Biochemist: An arginine stands out from a beta strand at this site, offering a charged tip for polar partners and a long stem for rings to lie against. It belongs to the target, a DUF6265 domain-containing protein from Alphaproteobacteria.

The target sequence is: MRALFLAGLLLLAAPTALSAEPVIDDLSWLAGQWVGQDGDRRIEEHYMRPAGGIILGMSRTVRPGKAPEAEFIRIGPDAAGQLAYHAHPLGQAPASFALIESMPGLAIFANPHHDFPQKITYRRTGDSLTATIEGPVKGGGVKRFGWSWRLAGSAP

The starting binder, a nanobody, is: EVQLVESGGGVVQPGRSLRLSCAASGFTDIPLSMHWVRQAPGKGLEWIGNIFIDGETYYNPSLKSLVTISRDDSTNTLYLQMNSLRAEDTAIYYCARANSFEYDDDNPDFYFSYWGKGTLVTVSS

The predicted pose of the binder on its target:
């Protein structure tokens, strides 16, 4: 999101102000068991609370008559010390996406060198979680996938 | 308890503009995307376009120059602005909410979980 430019806001006038670097506890809002539906697919994501500088997670997609899909996730520092989303899909090569934006209830991870996706966005409001992945396609278009979950045990 | 309620339809002369509204109520979560879809008499559903949770908009290429989708998050209201209306734009206009999607410029696929009841637009002299 673009920064809001308000007249007279002194916080915006601090020219060399350093943003606090994100720490893993800034992402604690991801923790929980998340359940959702995508057509005939039951979708689940589970994120542990931060511990030891990392968040561990997993996703599972189940569809009648089909093999399940699974992915393991670690959110934690990369080799440069930057927080990143490290995806380990079952049967596929791992990929890592650097945390490029963090706000309460919003995290954006990116890897511009990956073929697809290049950006992963998580948003939380109350007991609702959404994720969007996106990347460019040949010819200048975009491909986007999106999912929604509710925190397990929350009101419908 | 959840509702999508369209309004702003009616009879309008060709060449005029019209803005439709869709008020969302009772939802406790943020929609991944909100959509406008129409159905002309005797025809199937035609997707007009959407606005994603991040504010990006996409349109049916055949309608792109004639329509604009926007939203007001403070009132939970989705808008469809239609310009240079023609008789073939006569249709029932629906808003819809998707909780998952696969978007590709060539083959968009949306899973609509909620629909409004529609508002009729008649373009006639």
């Amino acid at each position: 999101m673009r920064a809001l430019f308000l007249a007279g806001l002194l916080l915006l006038a601090a020219p060399t102000a350093l943003s606090a670097e994100p720490v893993i506890d800034d992402l604690s809002w991801l923790a929980g068991q998340w359940v959702g539906q995508d057509g005939d697919r039951r979708i689940e994501e589970h994120y542990m609370r931060p511990a030891g500088g990392i968040i561990l997670g997993m996703s599972r997609t189940v569809r009648p008559g089909k093999a399940p899909e699974a992915e393991f996730i670690r959110i934690g520092p990369d080799a440069a010390g930057q927080l990143a989303y490290h995806a380990h899909p079952l049967g596929q090569a791992p990929a890592s996406f650097a945390l490029i934006e963090s706000m309460p209830g919003l995290a954006i991870f990116a890897n511009p060198h990956h073929d697809f996706p290049q950006k992963i966005t998580y948003r939380r409001t109350g007991d609702s979680l959404t994720a969007t992945i996106e990347g460019p396609v040949k010819g200048g278009g975009v491909k986007r996938f999106g999912w929604s979950w509710r925190l397990a045990g929350s009101a419908p | 308890e959840v509702q999508l309620v369209e309004s702003g339809g009616g009879v309008v002369q060709p060449g005029r503009s019209l803005r439709l509204s869709c008020a969302a109520s009772g939802f406790t979560d943020i929609p991944l995307s909100m959509h406008w879809v129409r159905q002309a008499p005797g025809k199937g559903l035609e997707w007009i376009g959407n606005i994603f949770i991040d504010g990006e908009t996409y349109y049916n290429p055949s309608l792109k120059s004639l329509v604009t989708i926007s939203r007001d998050d403070s009132t939970n209201t989705l808008y469809l602005q239609m310009n240079s209306l023609r008789a073939e734009d006569t249709a029932i206009y629906y808003c819809a909410r998707a909780n998952s999607f696969e978007y590709d410029d060539d083959n968009p696929d949306f899973y609509f979980s909620y629909w409004g009841k529609g508002t009729l637009v008649t373009v006639s002299s």

How do they meet?

Structural biologist: All the structures and changes in binding here are computed from modelled interfaces, with nothing measured. Numbering runs sequentially along each chain, without an antibody scheme. Your arginine is target Arg144, which faces the binder's CDR2 loop. CDR3 runs along the target strand from Val142 to Ser148, while CDR1 lies near target Ser128 and Thr130.

Biochemist: What does L32T do in CDR1?

Structural biologist: It comes out far behind the start in the prediction. Binder Leu32 rests against target Thr130, Gly146 and Trp147, whereas the threonine design cannot be placed reliably. A shorter, more polar side chain probably covers that patch poorly.

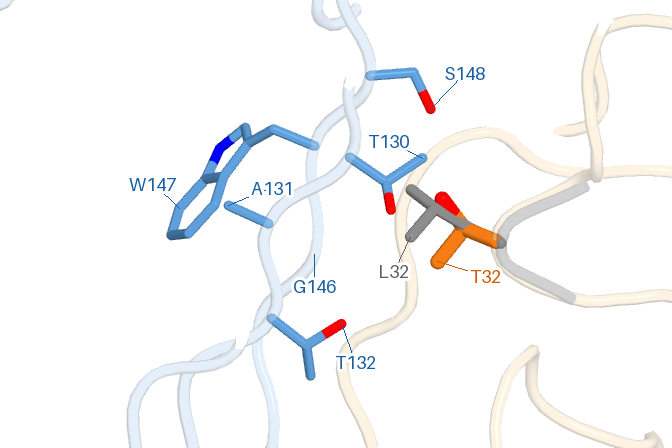
L32T laid onto the earlier pose, with the old side chain gray, the new one orange, and target residues including Thr130, Gly146 and Trp147 blue. Throughout, dashed lines are the polar contacts of just the one model drawn; the text follows the consensus of the predictions, so the two can differ.

Biochemist: And D29L, in the same loop?

Structural biologist: That is a much poorer predicted binder than the start. Binder Asp29 sits against target Ser128, and with leucine no dependable pose emerges. Target Arg150 is nearby, so these polar surroundings may suit a carboxylate better than a hydrocarbon.

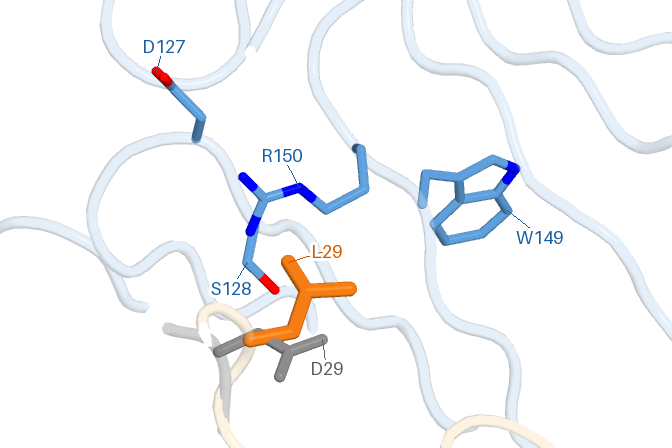
D29L laid onto the earlier pose, near target Asp127, Ser128 and Arg150.

Biochemist: What about D29N+Y103R?

Structural biologist: The prediction puts it far behind the start. Binder Tyr103, in CDR3, touches target Val142 and shares a backbone hydrogen bond with Arg144. The new design's contacts are uncertain. Removing an acid and adding a base could be unfavorable near the target's arginines, but I cannot separate the swaps.

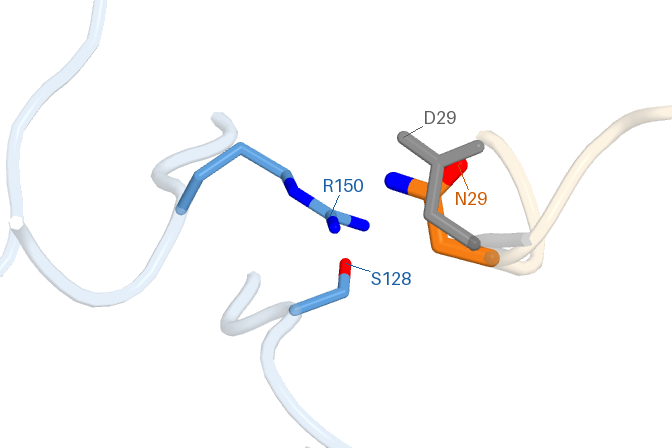
D29N laid onto the earlier pose, beside target Ser128 and Arg150.

Biochemist: How does F52D+Y58T fare in CDR2?

Structural biologist: It also falls far behind the start in the prediction. Binder Phe52 leans on target Arg144, and binder Tyr58 on target Val142. With both rings replaced, the model finds no convincing arrangement. Lost packing is a plausible cause, even with a new acid available to the arginine.

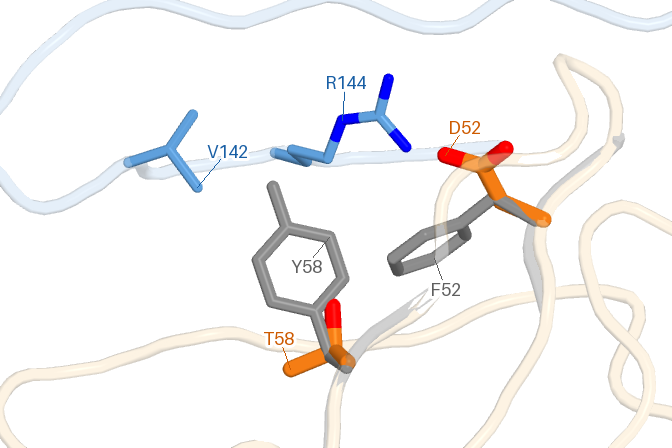
F52D+Y58T laid onto the earlier pose, with target Val142 and Arg144.

Biochemist: What happens with I30S+F52W?

Structural biologist: It comes out ahead in the prediction and becomes the best design so far, so both swaps carry forward. Binder Trp52 keeps phenylalanine's contact with target Arg144 and also reaches Thr132 and Gly146. In CDR1, Ile30 only grazes target Thr125 and Thr130, and Ser30 has no consistent partner.

Elsewhere, binder Asp29 gains a salt bridge to target Arg150, and binder Tyr58 now packs and hydrogen bonds with target Arg144. Binder Asp54 is no longer close to the like charge of target Glu134, though binder Phe101 loses its packing on target Arg144 and Phe145. The broader ring seems a likely contributor, but this pair alone cannot assign credit.

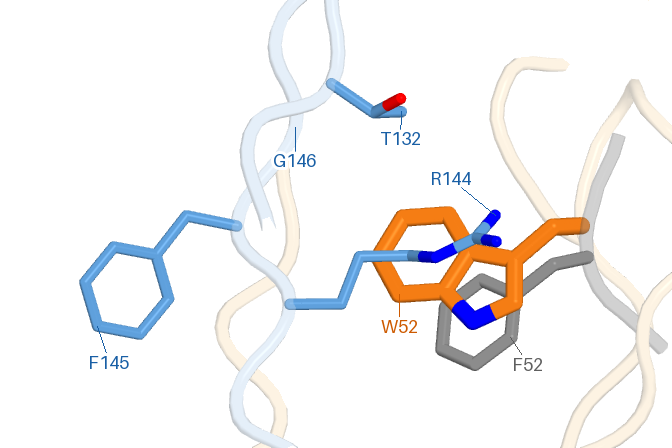
F52W beside target Thr132, Arg144, Phe145 and Gly146.

Biochemist: From there, what does W52D+D54W do?

Structural biologist: It is a far poorer predicted binder than the best design so far. It removes both the Trp52 packing and binder Asp54's salt bridge to target Arg144, and leaves no trustworthy pose. The loop still has a ring and an acid, which suggests that their placement matters.

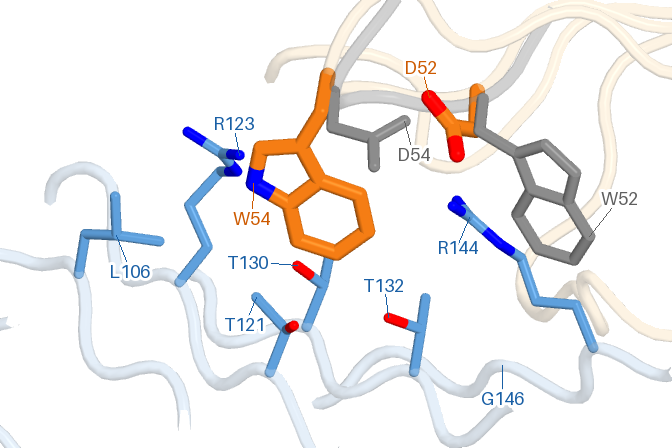
W52D+D54W laid onto the earlier pose, near target Arg123, Thr132 and Arg144.

Biochemist: And E56A, also in CDR2?

Structural biologist: That comes out behind in the prediction. Binder Glu56 only brushes target Arg144, as does alanine, so the contacts do not explain it. A longer-range attraction between the acid and the arginine may be lost.

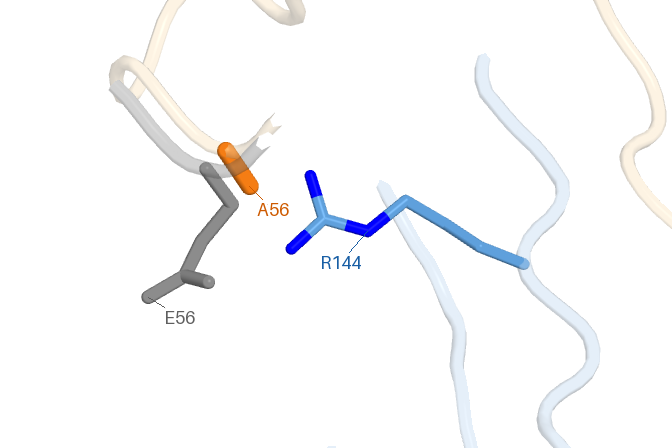
E56A near target Arg144.

Biochemist: What about Y103E in CDR3?

Structural biologist: Predicted binding is much poorer. Binder Tyr103 has its contact with target Val142 and its backbone bond to Arg144, while Glu103 has neither and lies against target Phe145. Binder Tyr58 also loses its hydrogen bond to the arginine. The tyrosine side chain may help hold the backbone where it can pair with the target strand.

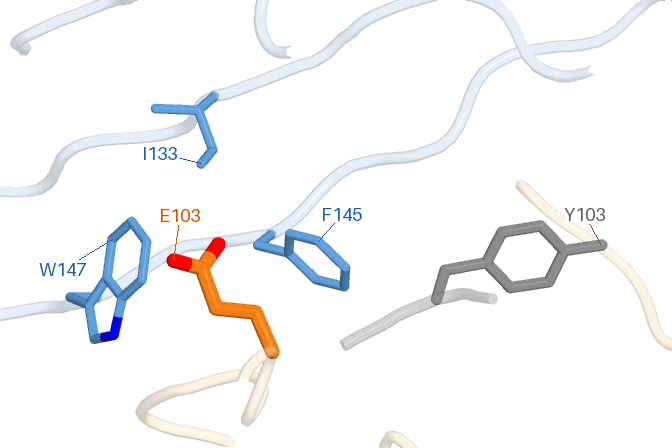
Y103E with the old binder laid onto the new pose, near target Ile133, Phe145 and Trp147.

Biochemist: How does E56Q+Y58D compare?

Structural biologist: In the prediction it trails the best design so far by a wide margin. Binder Glu56 is peripheral, but Tyr58 lies against target Val142 and Arg144 and hydrogen bonds to the latter. Neither replacement can be placed with confidence. Aspartate lacks tyrosine's reach and flat face, although neutralizing position 56 could also contribute.

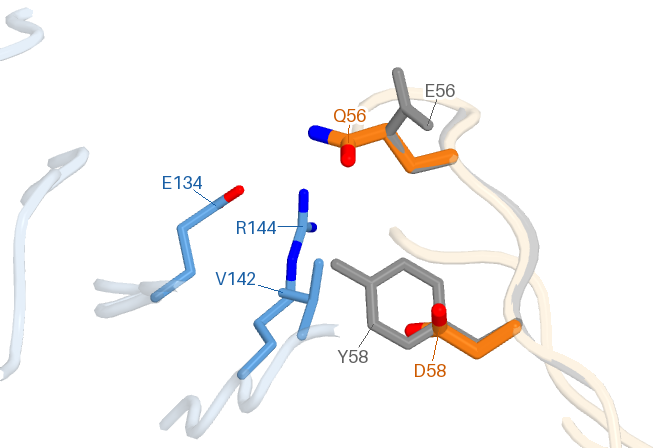
E56Q+Y58D laid onto the earlier pose, with target Glu134, Val142 and Arg144.

Biochemist: What comes of T28S+S100D?

Structural biologist: It is a poorer predicted binder. Binder position 28, in CDR1, skims target Arg150 and Pro156 either way. In CDR3, Ser100 hydrogen bonds to target Asp38 and rests against Asp38 and Trp147. Aspartate keeps the packing and gains a salt bridge to target Arg41, but trades that hydrogen bond for a like charge beside Asp38. Binder Tyr58 loses its hydrogen bond too. Repulsion may outweigh the new bridge, though neither swap is tested alone.

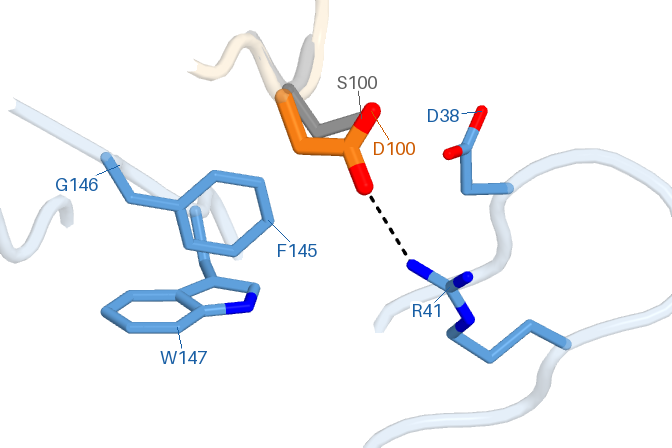
S100D among target Asp38, Arg41 and Trp147.

Biochemist: And S100H?

Structural biologist: This design comes out ahead in the prediction, so His100 joins Ser30 and Trp52 in the best design so far. Histidine retains serine's packing and its hydrogen bond to target Asp38, and adds hydrogen bonds to target Arg41 and Trp147. Its ring can both donate and accept, which probably suits a site of mixed charge without the repulsion aspartate brings. Binder Asp29 also settles against target Ser128, and binder Asn99 adds a hydrogen bond to target Ser148.

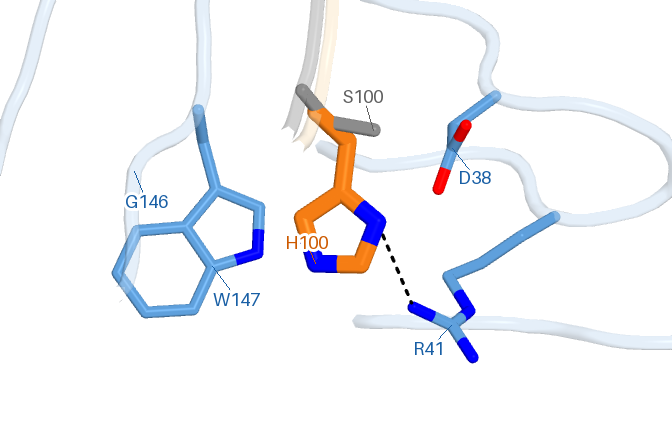
S100H among target Asp38, Arg41, Gly146 and Trp147.

Biochemist: On that background, what does L32R do?

Structural biologist: It drops far behind in the prediction. Leucine's fit against target Thr130, Gly146 and Trp147 gives way to an uncertain pose. Since both small, polar threonine and long, charged arginine fare badly, the patch seems to prefer a medium-sized hydrophobic side chain.

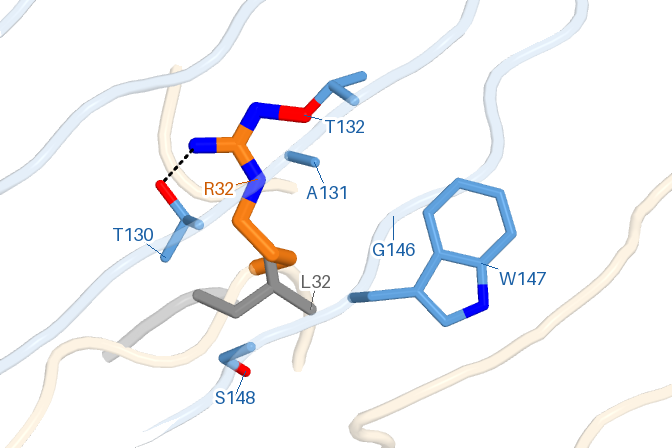
L32R by target Thr130, Gly146 and Trp147.

Biochemist: What about E56D?

Structural biologist: It is a much poorer predicted binder. Binder Glu56 has only a glancing contact with target Arg144, yet the aspartate design has no reliable placement. The contacts do not account for this. Nor does charge alone, because aspartate keeps the charge that alanine removes. Glutamate's length or its effect on loop shape may matter.

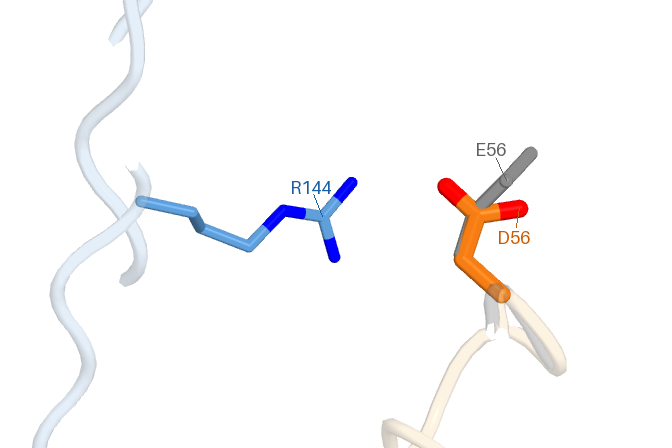
E56D laid onto the earlier pose, near target Arg144.

Biochemist: How does W52F turn out?

Structural biologist: It lands far behind the best design so far in the prediction. Binder Trp52 lies across target Thr132 and Arg144, and restoring phenylalanine leaves the pose in doubt. This swap isolates position 52 and supports tryptophan in this background, probably because its larger ring spans both target strands.

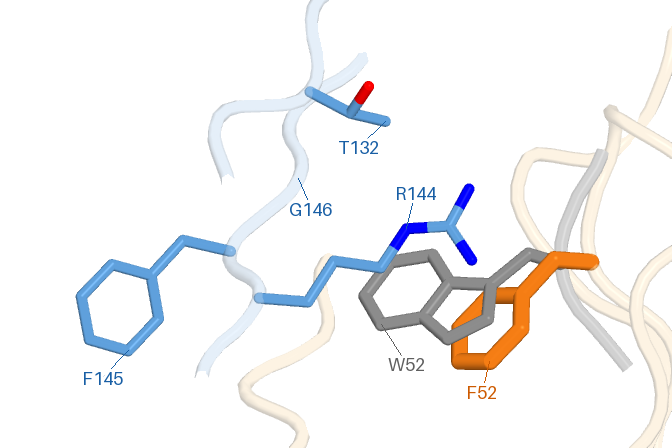
W52F beside target Thr132, Arg144 and Gly146.

Biochemist: And F101Y in CDR3?

Structural biologist: That makes a far poorer predicted binder. Binder Phe101 pairs its backbone with target Gly146, whereas tyrosine only grazes Arg144, Phe145 and Gly146. Binder His100 picks up a bond to the Gly146 backbone, but binder Tyr58 loses its hold on target Arg144, and binder Asn99 loses a hydrogen bond to target Ser148. Accommodating the hydroxyl may shift the loop and disturb the wider interface.

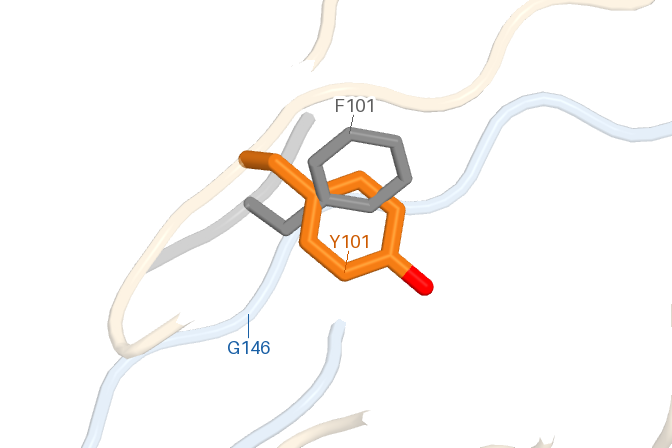
F101Y next to target Gly146.

Biochemist: What does D54L+Y58M give?

Structural biologist: It comes out far behind in the prediction. Binder Asp54 forms a salt bridge with target Arg144, while binder Tyr58 supplies packing and a hydrogen bond. No credible pose shows where their replacements go. Two nonpolar side chains would presumably leave the arginine's tip short of partners, though their separate costs are unknown.

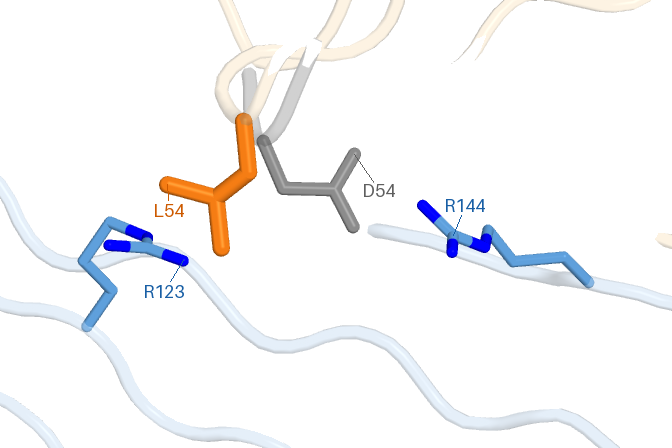
D54L laid onto the earlier pose, near target Arg123 and Arg144.

Biochemist: How about T28V+E102I?

Structural biologist: Its predicted binding is much poorer. In the best design so far, binder Thr28 hydrogen bonds to the backbone of target Pro156. Valine, similar in shape but without a hydroxyl, merely brushes Pro156 and Arg150. Binder position 102 rests on target Phe145 as either glutamate or isoleucine, while binder His100 loses its bond to target Trp147. The missing hydrogen bonds may explain the drop, but either swap could be responsible.

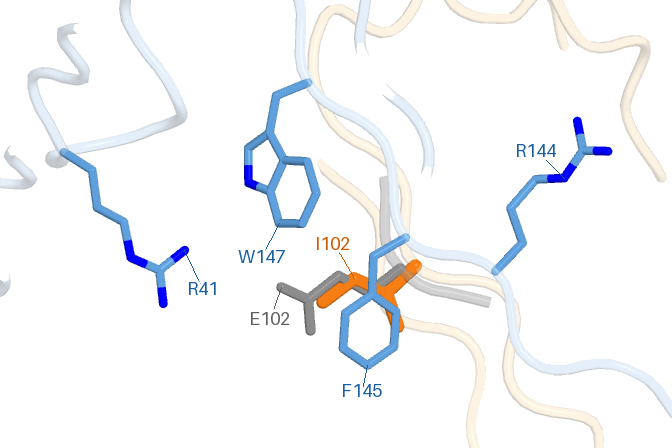
E102I near target Arg41, Arg144, Phe145 and Trp147.

Biochemist: Which design is best overall?

Structural biologist: I30S+F52W+S100H, which is a far better predicted binder than the start, although confidence in its modelled interface is only moderate.

Its sequence is: EVQLVESGGGVVQPGRSLRLSCAASGFTDSPLSMHWVRQAPGKGLEWIGNIWIDGETYYNPSLKSLVTISRDDSTNTLYLQMNSLRAEDTAIYYCARANHFEYDDDNPDFYFSYWGKGTLVTVSS

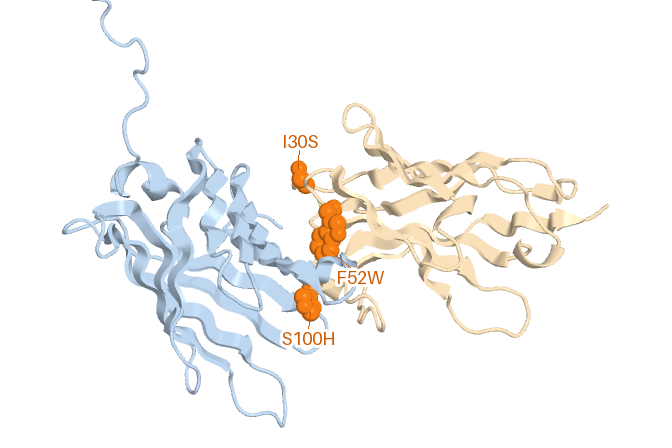
The whole final complex, with the target pale blue, the binder pale orange and the side chains changed by I30S+F52W+S100H as orange spheres.

Biochemist: So what does this target want from a binder?

Structural biologist: The predictions favor surrounding target Arg144 with a broad ring at binder position 52, an acid at 54 and a hydrogen-bonding ring at 58. In CDR3, they favor backbone pairing from binder Asn99, Phe101 and Tyr103 to target Ser148, Gly146 and Arg144, with binder His100 linking target Asp38, Arg41 and Trp147. In CDR1, they favor hydrophobic Leu32 against target Thr130 and Trp147, Asp29 by target Arg150 and, more tentatively, a hydroxyl at 28.

On the binder, they argue against polar or charged residues at 32, leucine at 29, a smaller side chain at 52, charges at 103 and probably an acid at 100. They also favor keeping Glu56 despite its sparse contact, and caution with conservative swaps, since E56D and F101Y each carry a large predicted cost.